Engineer: The target is an IS1 family transposase, with this sequence: MTLKDDPIVLLGWSCPYCGSPTKLVDDTEIYGRSYGTKCYLCKPCGVWVGCHKNSDKALGRVANKELRQLKHQAHEAFDPIWKDGYLPRTAAYEVLSVAFGLPIEQTHIGMFDEDMCRKVISLSNTILKYIREDG

The starting minibinder is: SPHGYTREQQWTLILNQILVIAEKFRIEDGKIELARLERELAAATKNRALGRRMIAATKRMIRVNKIRLKAFKKRLAAYEAKLAALQ

In silico complex, binder last:
């Protein structure tokens, strides 16, 4: 299985909600203060994604509030698998790659849609229950 | 130690058990999608106003998903065999 979205959506260059090109802007236009990054913004839809520090590379797909919350929740559920030392980070992402049937280079929570984020949460909860109770 | 695994063996054991969990998750997701497609086909078959192309497309997706589930079950068996060899 591969991600179903157009590559330009996954790169943050196109809005998945209206299809218009995004605009690369300073994060001050979004947050009202600077964290030293840039964002890809779709102003008509009011949606955006941040970039990596000192880079024009988007962290993932442009997101509305619901998807941003789900991405955050997915990270909160998943990250303890490697942050708490149960697996190395690369191995934890291999587990996601297997579970979703995705190539490792497409296994990035920032690229996931709402349904995939919910699945990350469900899978991560199952894994952590196993590790903490059985392992 | 004669009573336990090395740190590397412990990591390998845990990883392979988690990969079994991940493959079971993928199999369950595939079963849910197959059941959805089979319900869609049944509804489309009852409603003869839907075109034959829609019914044929749904049958093709069912066939693809059955092939995928067979492959996932083979991968699960491979992970389970690897896990058994480590224990």
């Amino acid at each position: 299985m591969t991600l179903k979205d157009d590559p330009i959506v996954l790169l943050g260059w196109s809005c998945p909600y209206c299809g218009s090109p995004t605009k690369l802007v300073d994060d001050t236009e979004i947050y009202g203060r600077s964290y030293g990054t840039k964002c890809y913004l779709c102003k008509p839809c009011g949606v955006w994604v941040g970039c990596h520090k000192n880079s024009d590379k988007a962290l993932g797909r442009v997101a509305n509030k619901e998807l941003r919350q789900l991405k955050h929740q997915a990270h909160e559920a998943f990250d303890p698998i490697w942050k708490d030392g149960y697996l190395p980070r690369t191995a934890a992402y291999e587990v996601l790659s297997v579970a979703f049937g995705l190539p490792i280079e497409q296994t990035h929570i920032g690229m996931f849609d709402e349904d995939m984020c919910r699945k990350v949460i469900s899978l991560s909860n199952t894994i952590l229950k196993y590790i903490r109770e059985d392992g | 130690s004669p009573h336990g695994y090395t740190r590397e063996q412990q990591w390998t054991l845990i990883l392979n058990q988690i990969l079994v969990i991940a493959e079971k998750f993928r199999i369950e997701d595939g079963k849910i999608e197959l059941a959805r497609l089979e319900r869609e086909l049944a509804a489309a078959t009852k409603n003869r106003a839907l075109g034959r192309r829609m019914i044929a497309a749904t049958k093709r997706m069912i066939r693809v998903n059955k092939i995928r589930l067979k492959a996932f079950k083979k991968r699960l068996a491979a992970y389970e065999a690897k896990l058994a060899a480590l224990q």

Analyst: All structures and outcomes here are computed predictions, and none comes from a binding measurement.

Engineer: What does F72Q, in the binder's second helix, do?

Analyst: It is favored by the calculation over the starting design and becomes the running best. Neither Phe72 nor Gln72 makes a consistent contact with the target, so the contacts don't explain the gain.

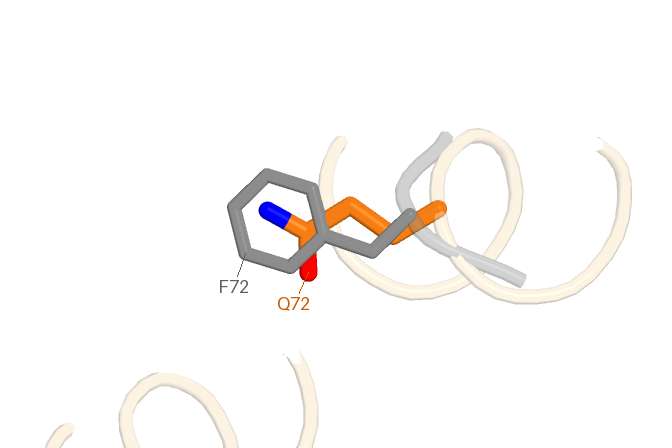
F72Q, with the old side chain gray and the new one orange; target residues, blue in these close-ups, are too distant to appear. Only one of the repeated predictions is pictured each time, with dashes for its possible hydrogen bonds; the discussion ignores those that don't recur across predictions.

Engineer: With Gln72 carried forward, how about A22T in the first helix?

Analyst: That mutant is far inferior by the score. Ala22 rests against the target's Val98 and Ala99, whereas with threonine the binder cannot be placed reliably. A branched, partly polar side chain may fit poorly against this nonpolar patch.

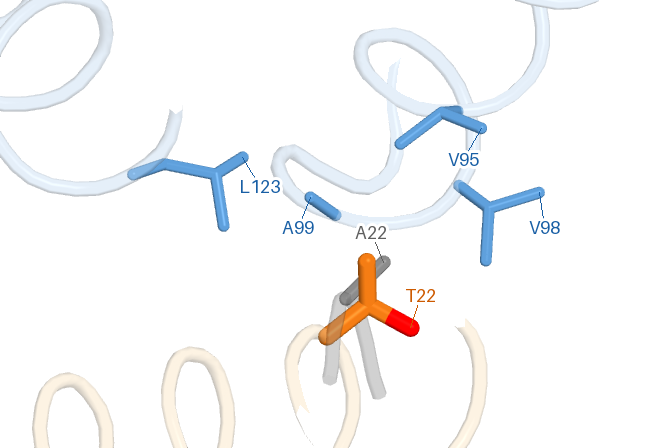
A22T with target residues Val95, Val98, Ala99 and Leu123.

Engineer: And D29K, further along that helix?

Analyst: The calculation strongly disfavors it. Asp29 forms a salt bridge with the target's Lys119, and the mutant has no dependable binding arrangement. Reversing the charge probably turns an attraction into a repulsion.

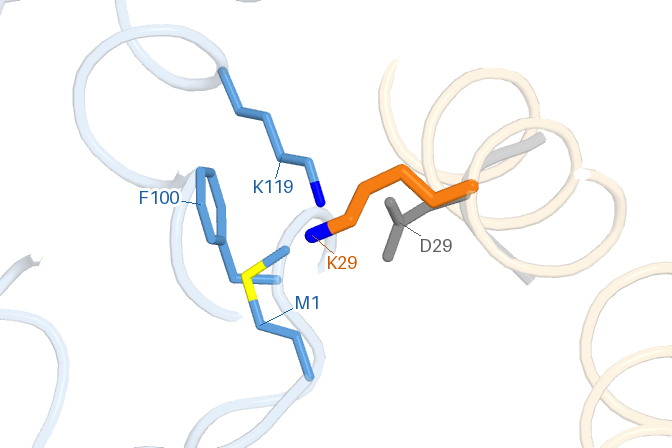
D29K laid onto the earlier design's pose, with target residues Met1, Phe100 and Lys119.

Engineer: What happens with F25A?

Analyst: By the score, it is far inferior to the running best. The ring of Phe25 lies against the target's Lys119 and Leu123, and without it the binder's placement becomes uncertain. A methyl group presumably cannot cover the leucine and the lysine's hydrocarbon stem as the ring does.

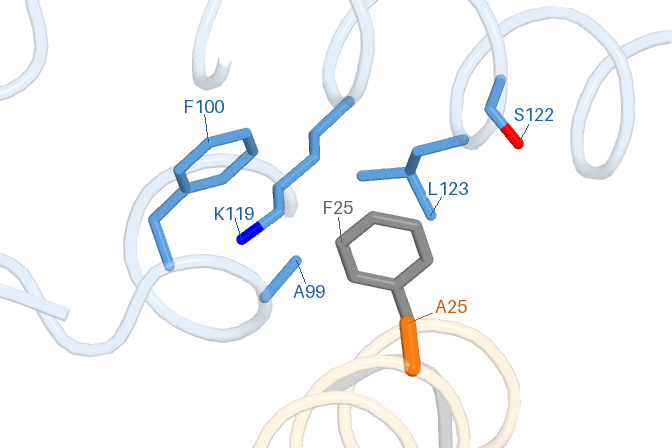
F25A laid onto the earlier design's pose, with target residues Ala99, Phe100, Lys119, Ser122 and Leu123.

Engineer: How does I21P fare?

Analyst: It is heavily disfavored, and no credible complex emerges. Ile21 leans on the target's Tyr130. Proline has less reach and lacks the backbone hydrogen that a helix needs for its hydrogen bonds, so it may both remove that contact and distort the binding helix.

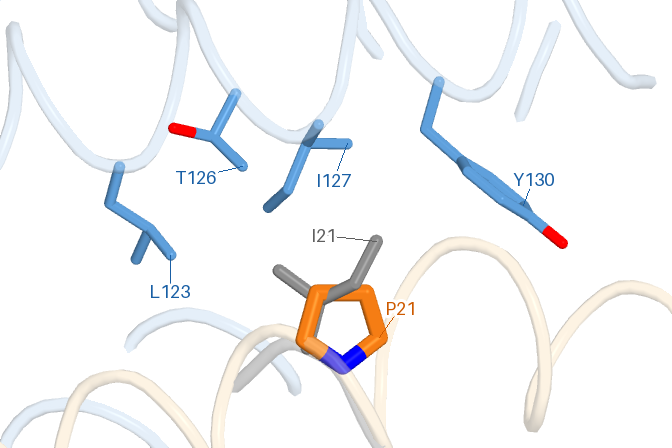
I21P laid onto the earlier design's pose, with target residues Leu123, Thr126, Ile127 and Tyr130.

Engineer: What about I14N, nearer the start of that helix?

Analyst: This mutant is superior by the score, so Asn14 joins Gln72 in the running best. Ile14 has no lasting contact, but asparagine hydrogen-bonds to the backbone of the target's Tyr86 and touches its Ile131. The binder's Trp11 also gains a hydrogen bond to the backbone of target Gly85, and Ile21 reaches target Ile127, while Leu19 loses target Val95. The two new bonds plausibly anchor this end of the helix to the target's loop.

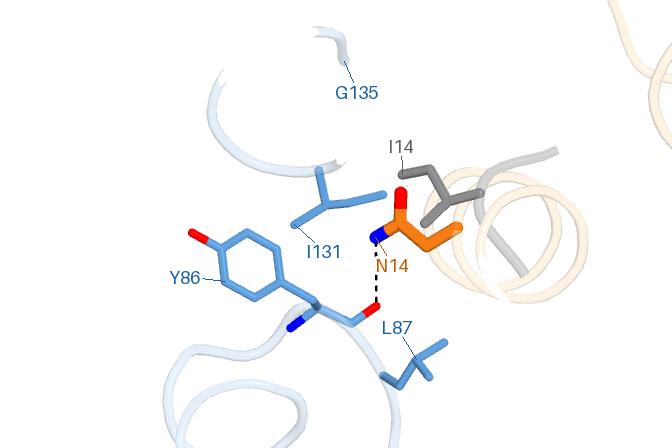
I14N with target residues Tyr86, Leu87, Ile131 and Gly135.

Engineer: On that background, what does I18F do?

Analyst: The calculation favors it, and it is carried forward. Ile18 touches the target's Leu87, Val95 and Ile127; phenylalanine keeps those and adds Ile81, Tyr86 and Ile131. The larger ring seems to fill a broad hydrophobic hollow more completely. Elsewhere on the binder, Gln17 gains a hydrogen bond to target Tyr130 and Leu19 recovers target Val95, though Asn14 gives up target Ile131.

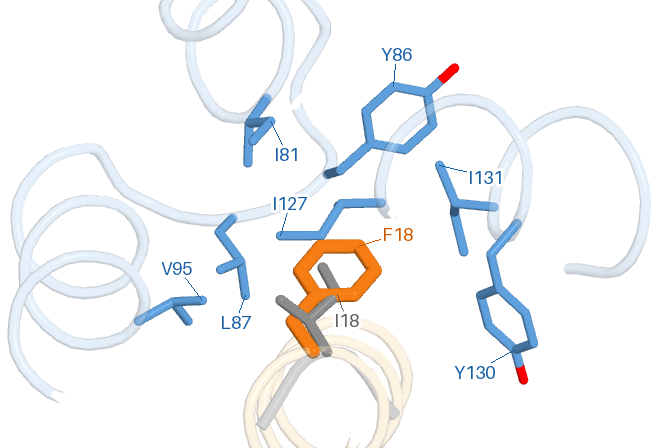
I18F with target residues Ile81, Tyr86, Leu87, Val95, Ile127, Tyr130 and Ile131.

Engineer: With Phe18 in place, how does A22Q compare?

Analyst: It is far inferior by the score. In the running best, Ala22 nestles against the target's Val95, Val98 and Ala99, and glutamine leaves the prediction without a trustworthy complex. Its long side chain likely lacks room, and those nonpolar side chains offer its amide no partner.

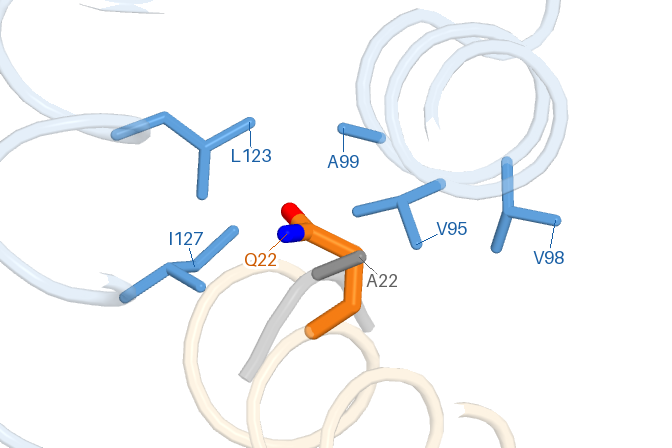
A22Q with target residues Val95, Val98, Ala99, Leu123 and Ile127.

Engineer: What does the calculation make of W11Y?

Analyst: It has no clear preference, so Trp11 stays. Tryptophan hydrogen-bonds to the backbone of the target's Gly85 and rests on its Pro88. Tyrosine loses that bond but lies along the target's Tyr86, Leu87 and Pro88, and the wider contact may compensate.

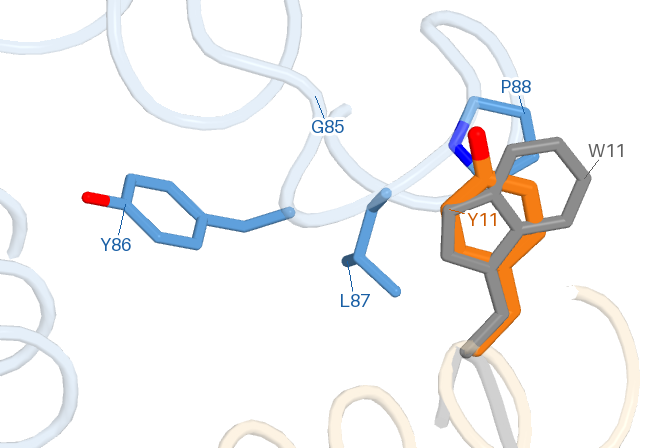
W11Y with target residues Gly85, Tyr86, Leu87 and Pro88.

Engineer: And A22M?

Analyst: Methionine is strongly disfavored. Alanine's fit against the target's Val95, Val98 and Ala99 gives way to an uncertain placement of the binder. Since methionine is nonpolar and flexible, this suggests that size is a problem even without polarity.

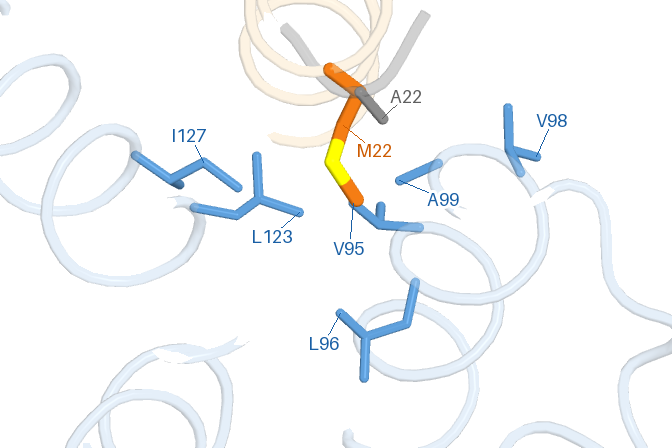
A22M with target residues Val95, Leu96, Val98, Ala99, Leu123 and Ile127.

Engineer: How about A22L?

Analyst: By the score it is inferior by a wide margin, with no reliable docking. Leucine suits helices and matches the chemistry of the target's Val95, Val98 and Ala99, which alanine touches, so bulk is again the likely cause.

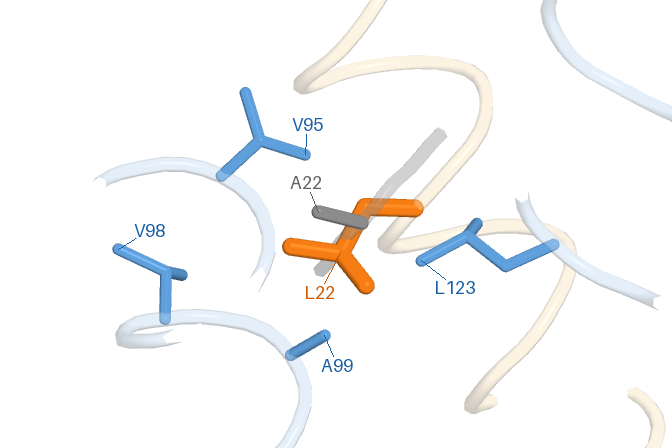
A22L with target residues Val95, Val98, Ala99 and Leu123.

Engineer: What does A22I give?

Analyst: The calculation disfavors it sharply, and Ala22 remains. Isoleucine keeps the target's Val95 and Ala99 and trades Val98 for Leu123. Meanwhile the binder's Leu15, Phe18 and Leu19 lose the target's Leu87, Ile81 and Val95, respectively. The extra bulk appears to wedge the neighboring turns of the helix away.

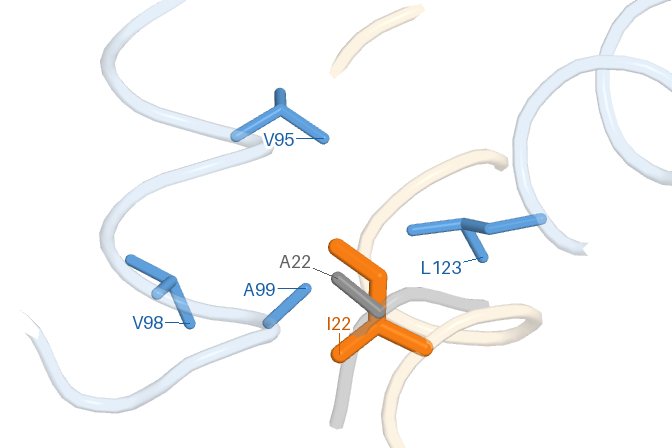
A22I with target residues Val95, Val98, Ala99 and Leu123.

Engineer: Where does F18K stand?

Analyst: It is far inferior to the running best by the score. Of the hollow that Phe18 fills, lysine touches only the target's Val95, and the binder shifts. Its Trp11 and Asn14 lose their hydrogen bonds to the target's loop, and its Leu15 comes off target Leu87. A slender, charged side chain is probably a poor substitute for a ring in such greasy surroundings.

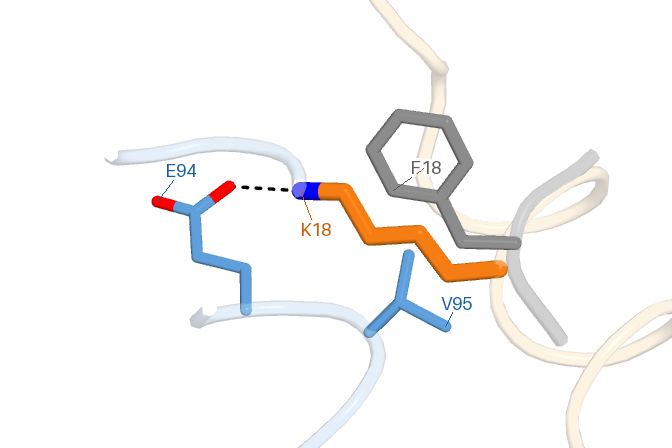
F18K, with the old binder laid onto the new pose, beside target residues Glu94 and Val95.

Engineer: What about G51L, in the second helix?

Analyst: It is favored by the calculation and joins Asn14, Phe18 and Gln72 in the running best. Neither Gly51 nor Leu51 holds a contact with the target, yet the binder's Glu23 now reaches target Val98, and Phe25 adds target Ala99 and Phe100. Leucine is a better helix former than glycine and may steady the binder's fold, though that is an inference.

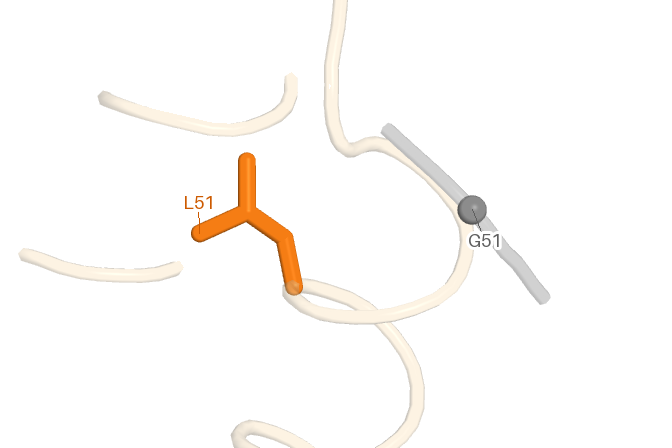
G51L, with the old binder laid onto the new pose and no target residue near enough to draw.

Engineer: How does A22L fare now that Leu51 is present?

Analyst: It is inferior by the score and is not kept. Leucine retains alanine's contacts with the target's Val98 and Ala99 and adds Leu123. The binder's Ile21 also reaches target Thr126, and Arg26 hydrogen-bonds to the backbone of target Val98. However, the binder's Phe18 and Leu19 both lose target Val95, and Leu19 loses Val98 too. The additions apparently don't repay the disturbed central packing.

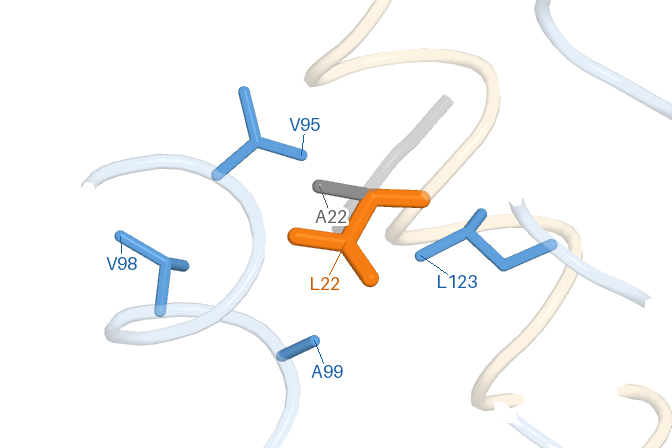
A22L in the Leu51 binder, with target residues Val95, Val98, Ala99 and Leu123.

Engineer: And F18K on this same background?

Analyst: The calculation disfavors it. Lysine keeps the target's Val95, Ile127 and Ile131, presumably through its hydrocarbon stem, but misses Ile81, Tyr86, Leu87 and Tyr130. The binder's Trp11 and Leu15 lose target Leu87, and Gln17 loses its hydrogen bond to target Tyr130. New packing of Leu15 against target Ala91 and Asp29 against target Lys119 seems too little to replace the ring.

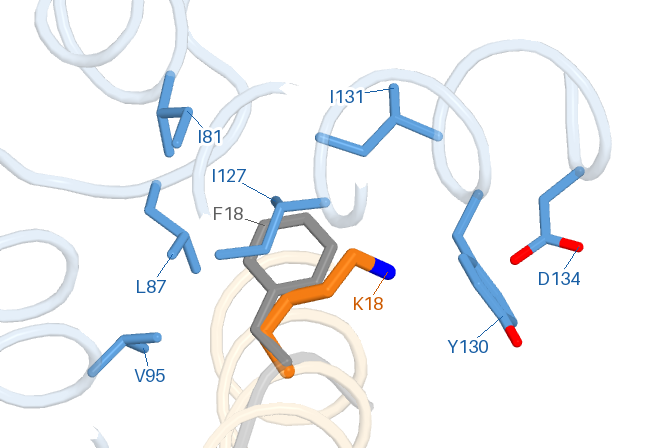
F18K with target residues Ile81, Leu87, Val95, Ile127, Tyr130, Ile131 and Asp134.

Engineer: What about F18I, which restores the starting residue?

Analyst: That mutant is far inferior by the score, so Phe18 stays. The binder moves, and isoleucine meets the target's Glu94, Val95 and Val98 instead of spanning the hollow. The binder's Trp11 loses its hold on target Gly85, Leu87 and Pro88. In exchange, binder Val20 touches target Tyr130, Lys24 forms a salt bridge with target Asp134, and Arg26 hydrogen-bonds to the backbone of target Val98. Hydrophobic character alone seems insufficient at position 18, where size and shape probably matter too.

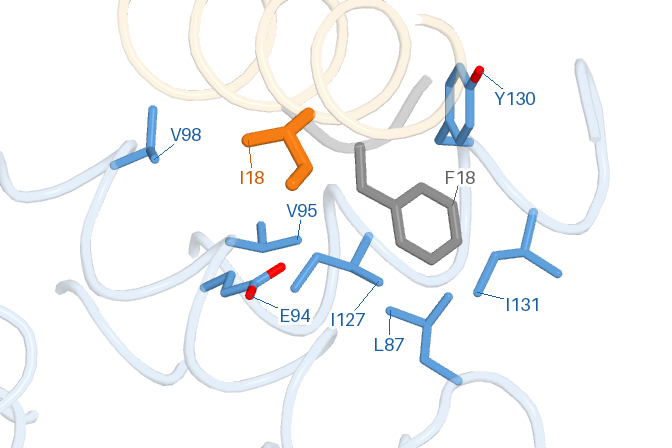
F18I with target residues Leu87, Glu94, Val95, Val98, Ile127, Tyr130 and Ile131.

Engineer: How does E23Y, in the first helix, compare?

Analyst: It is about level by the score, and Glu23 is retained. Both side chains touch the target's Val98, and the mutant adds a contact between binder Arg26 and target Phe100. Such different residues faring alike suggests a tolerant position at the rim of the interface.

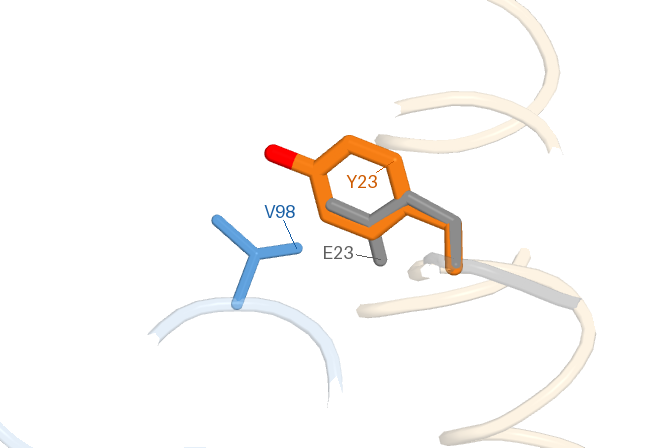
E23Y with target residue Val98.

Engineer: Which design is best overall?

Analyst: The calculation favors I14N/I18F/G51L/F72Q, which is far superior to the start by the score and has a confidently predicted interface. Its sequence is: SPHGYTREQQWTLNLNQFLVIAEKFRIEDGKIELARLERELAAATKNRALLRRMIAATKRMIRVNKIRLKAQKKRLAAYEAKLAALQ

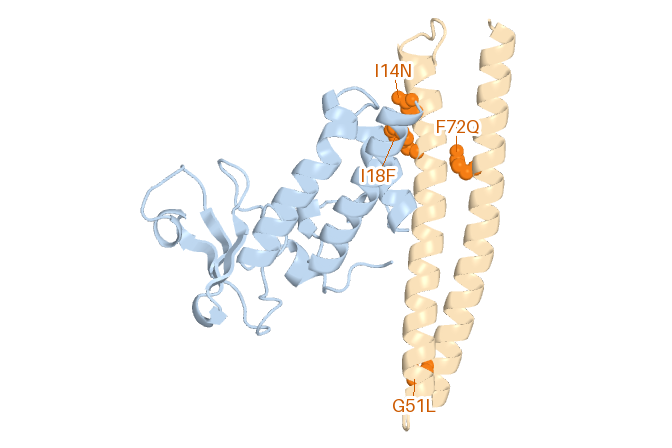
The whole final complex, with the target pale blue, the binder pale orange and the I14N/I18F/G51L/F72Q side chains as orange spheres.

Engineer: What does this target want from a binder?

Analyst: The predictions favor an unbroken helix with a large aromatic residue at position 18 and a very small one at 22. Phe18 fills the hollow around the target's Ile81, Leu87, Val95, Ile127 and Ile131, while Ala22 sits close against its Val98 and Ala99. Phe25 supplies another ring against the target's Phe100, Lys119 and Leu123, and the binder's Leu15, Leu19 and Ile21 complete the nonpolar face.

Around that face, they favor matched polar groups: Asn14 for the backbone of target Tyr86, and Asp29 for target Lys119. Binder position 11 accepts tryptophan or tyrosine, and position 23 glutamate or tyrosine. Away from the interface, Leu51 and Gln72 are preferred, presumably for indirect reasons.

For predicted binding, avoid enlarging the binder's Ala22, replacing Phe18 with lysine or isoleucine, trimming Phe25 to alanine, putting proline at 21 or reversing the charge at 29.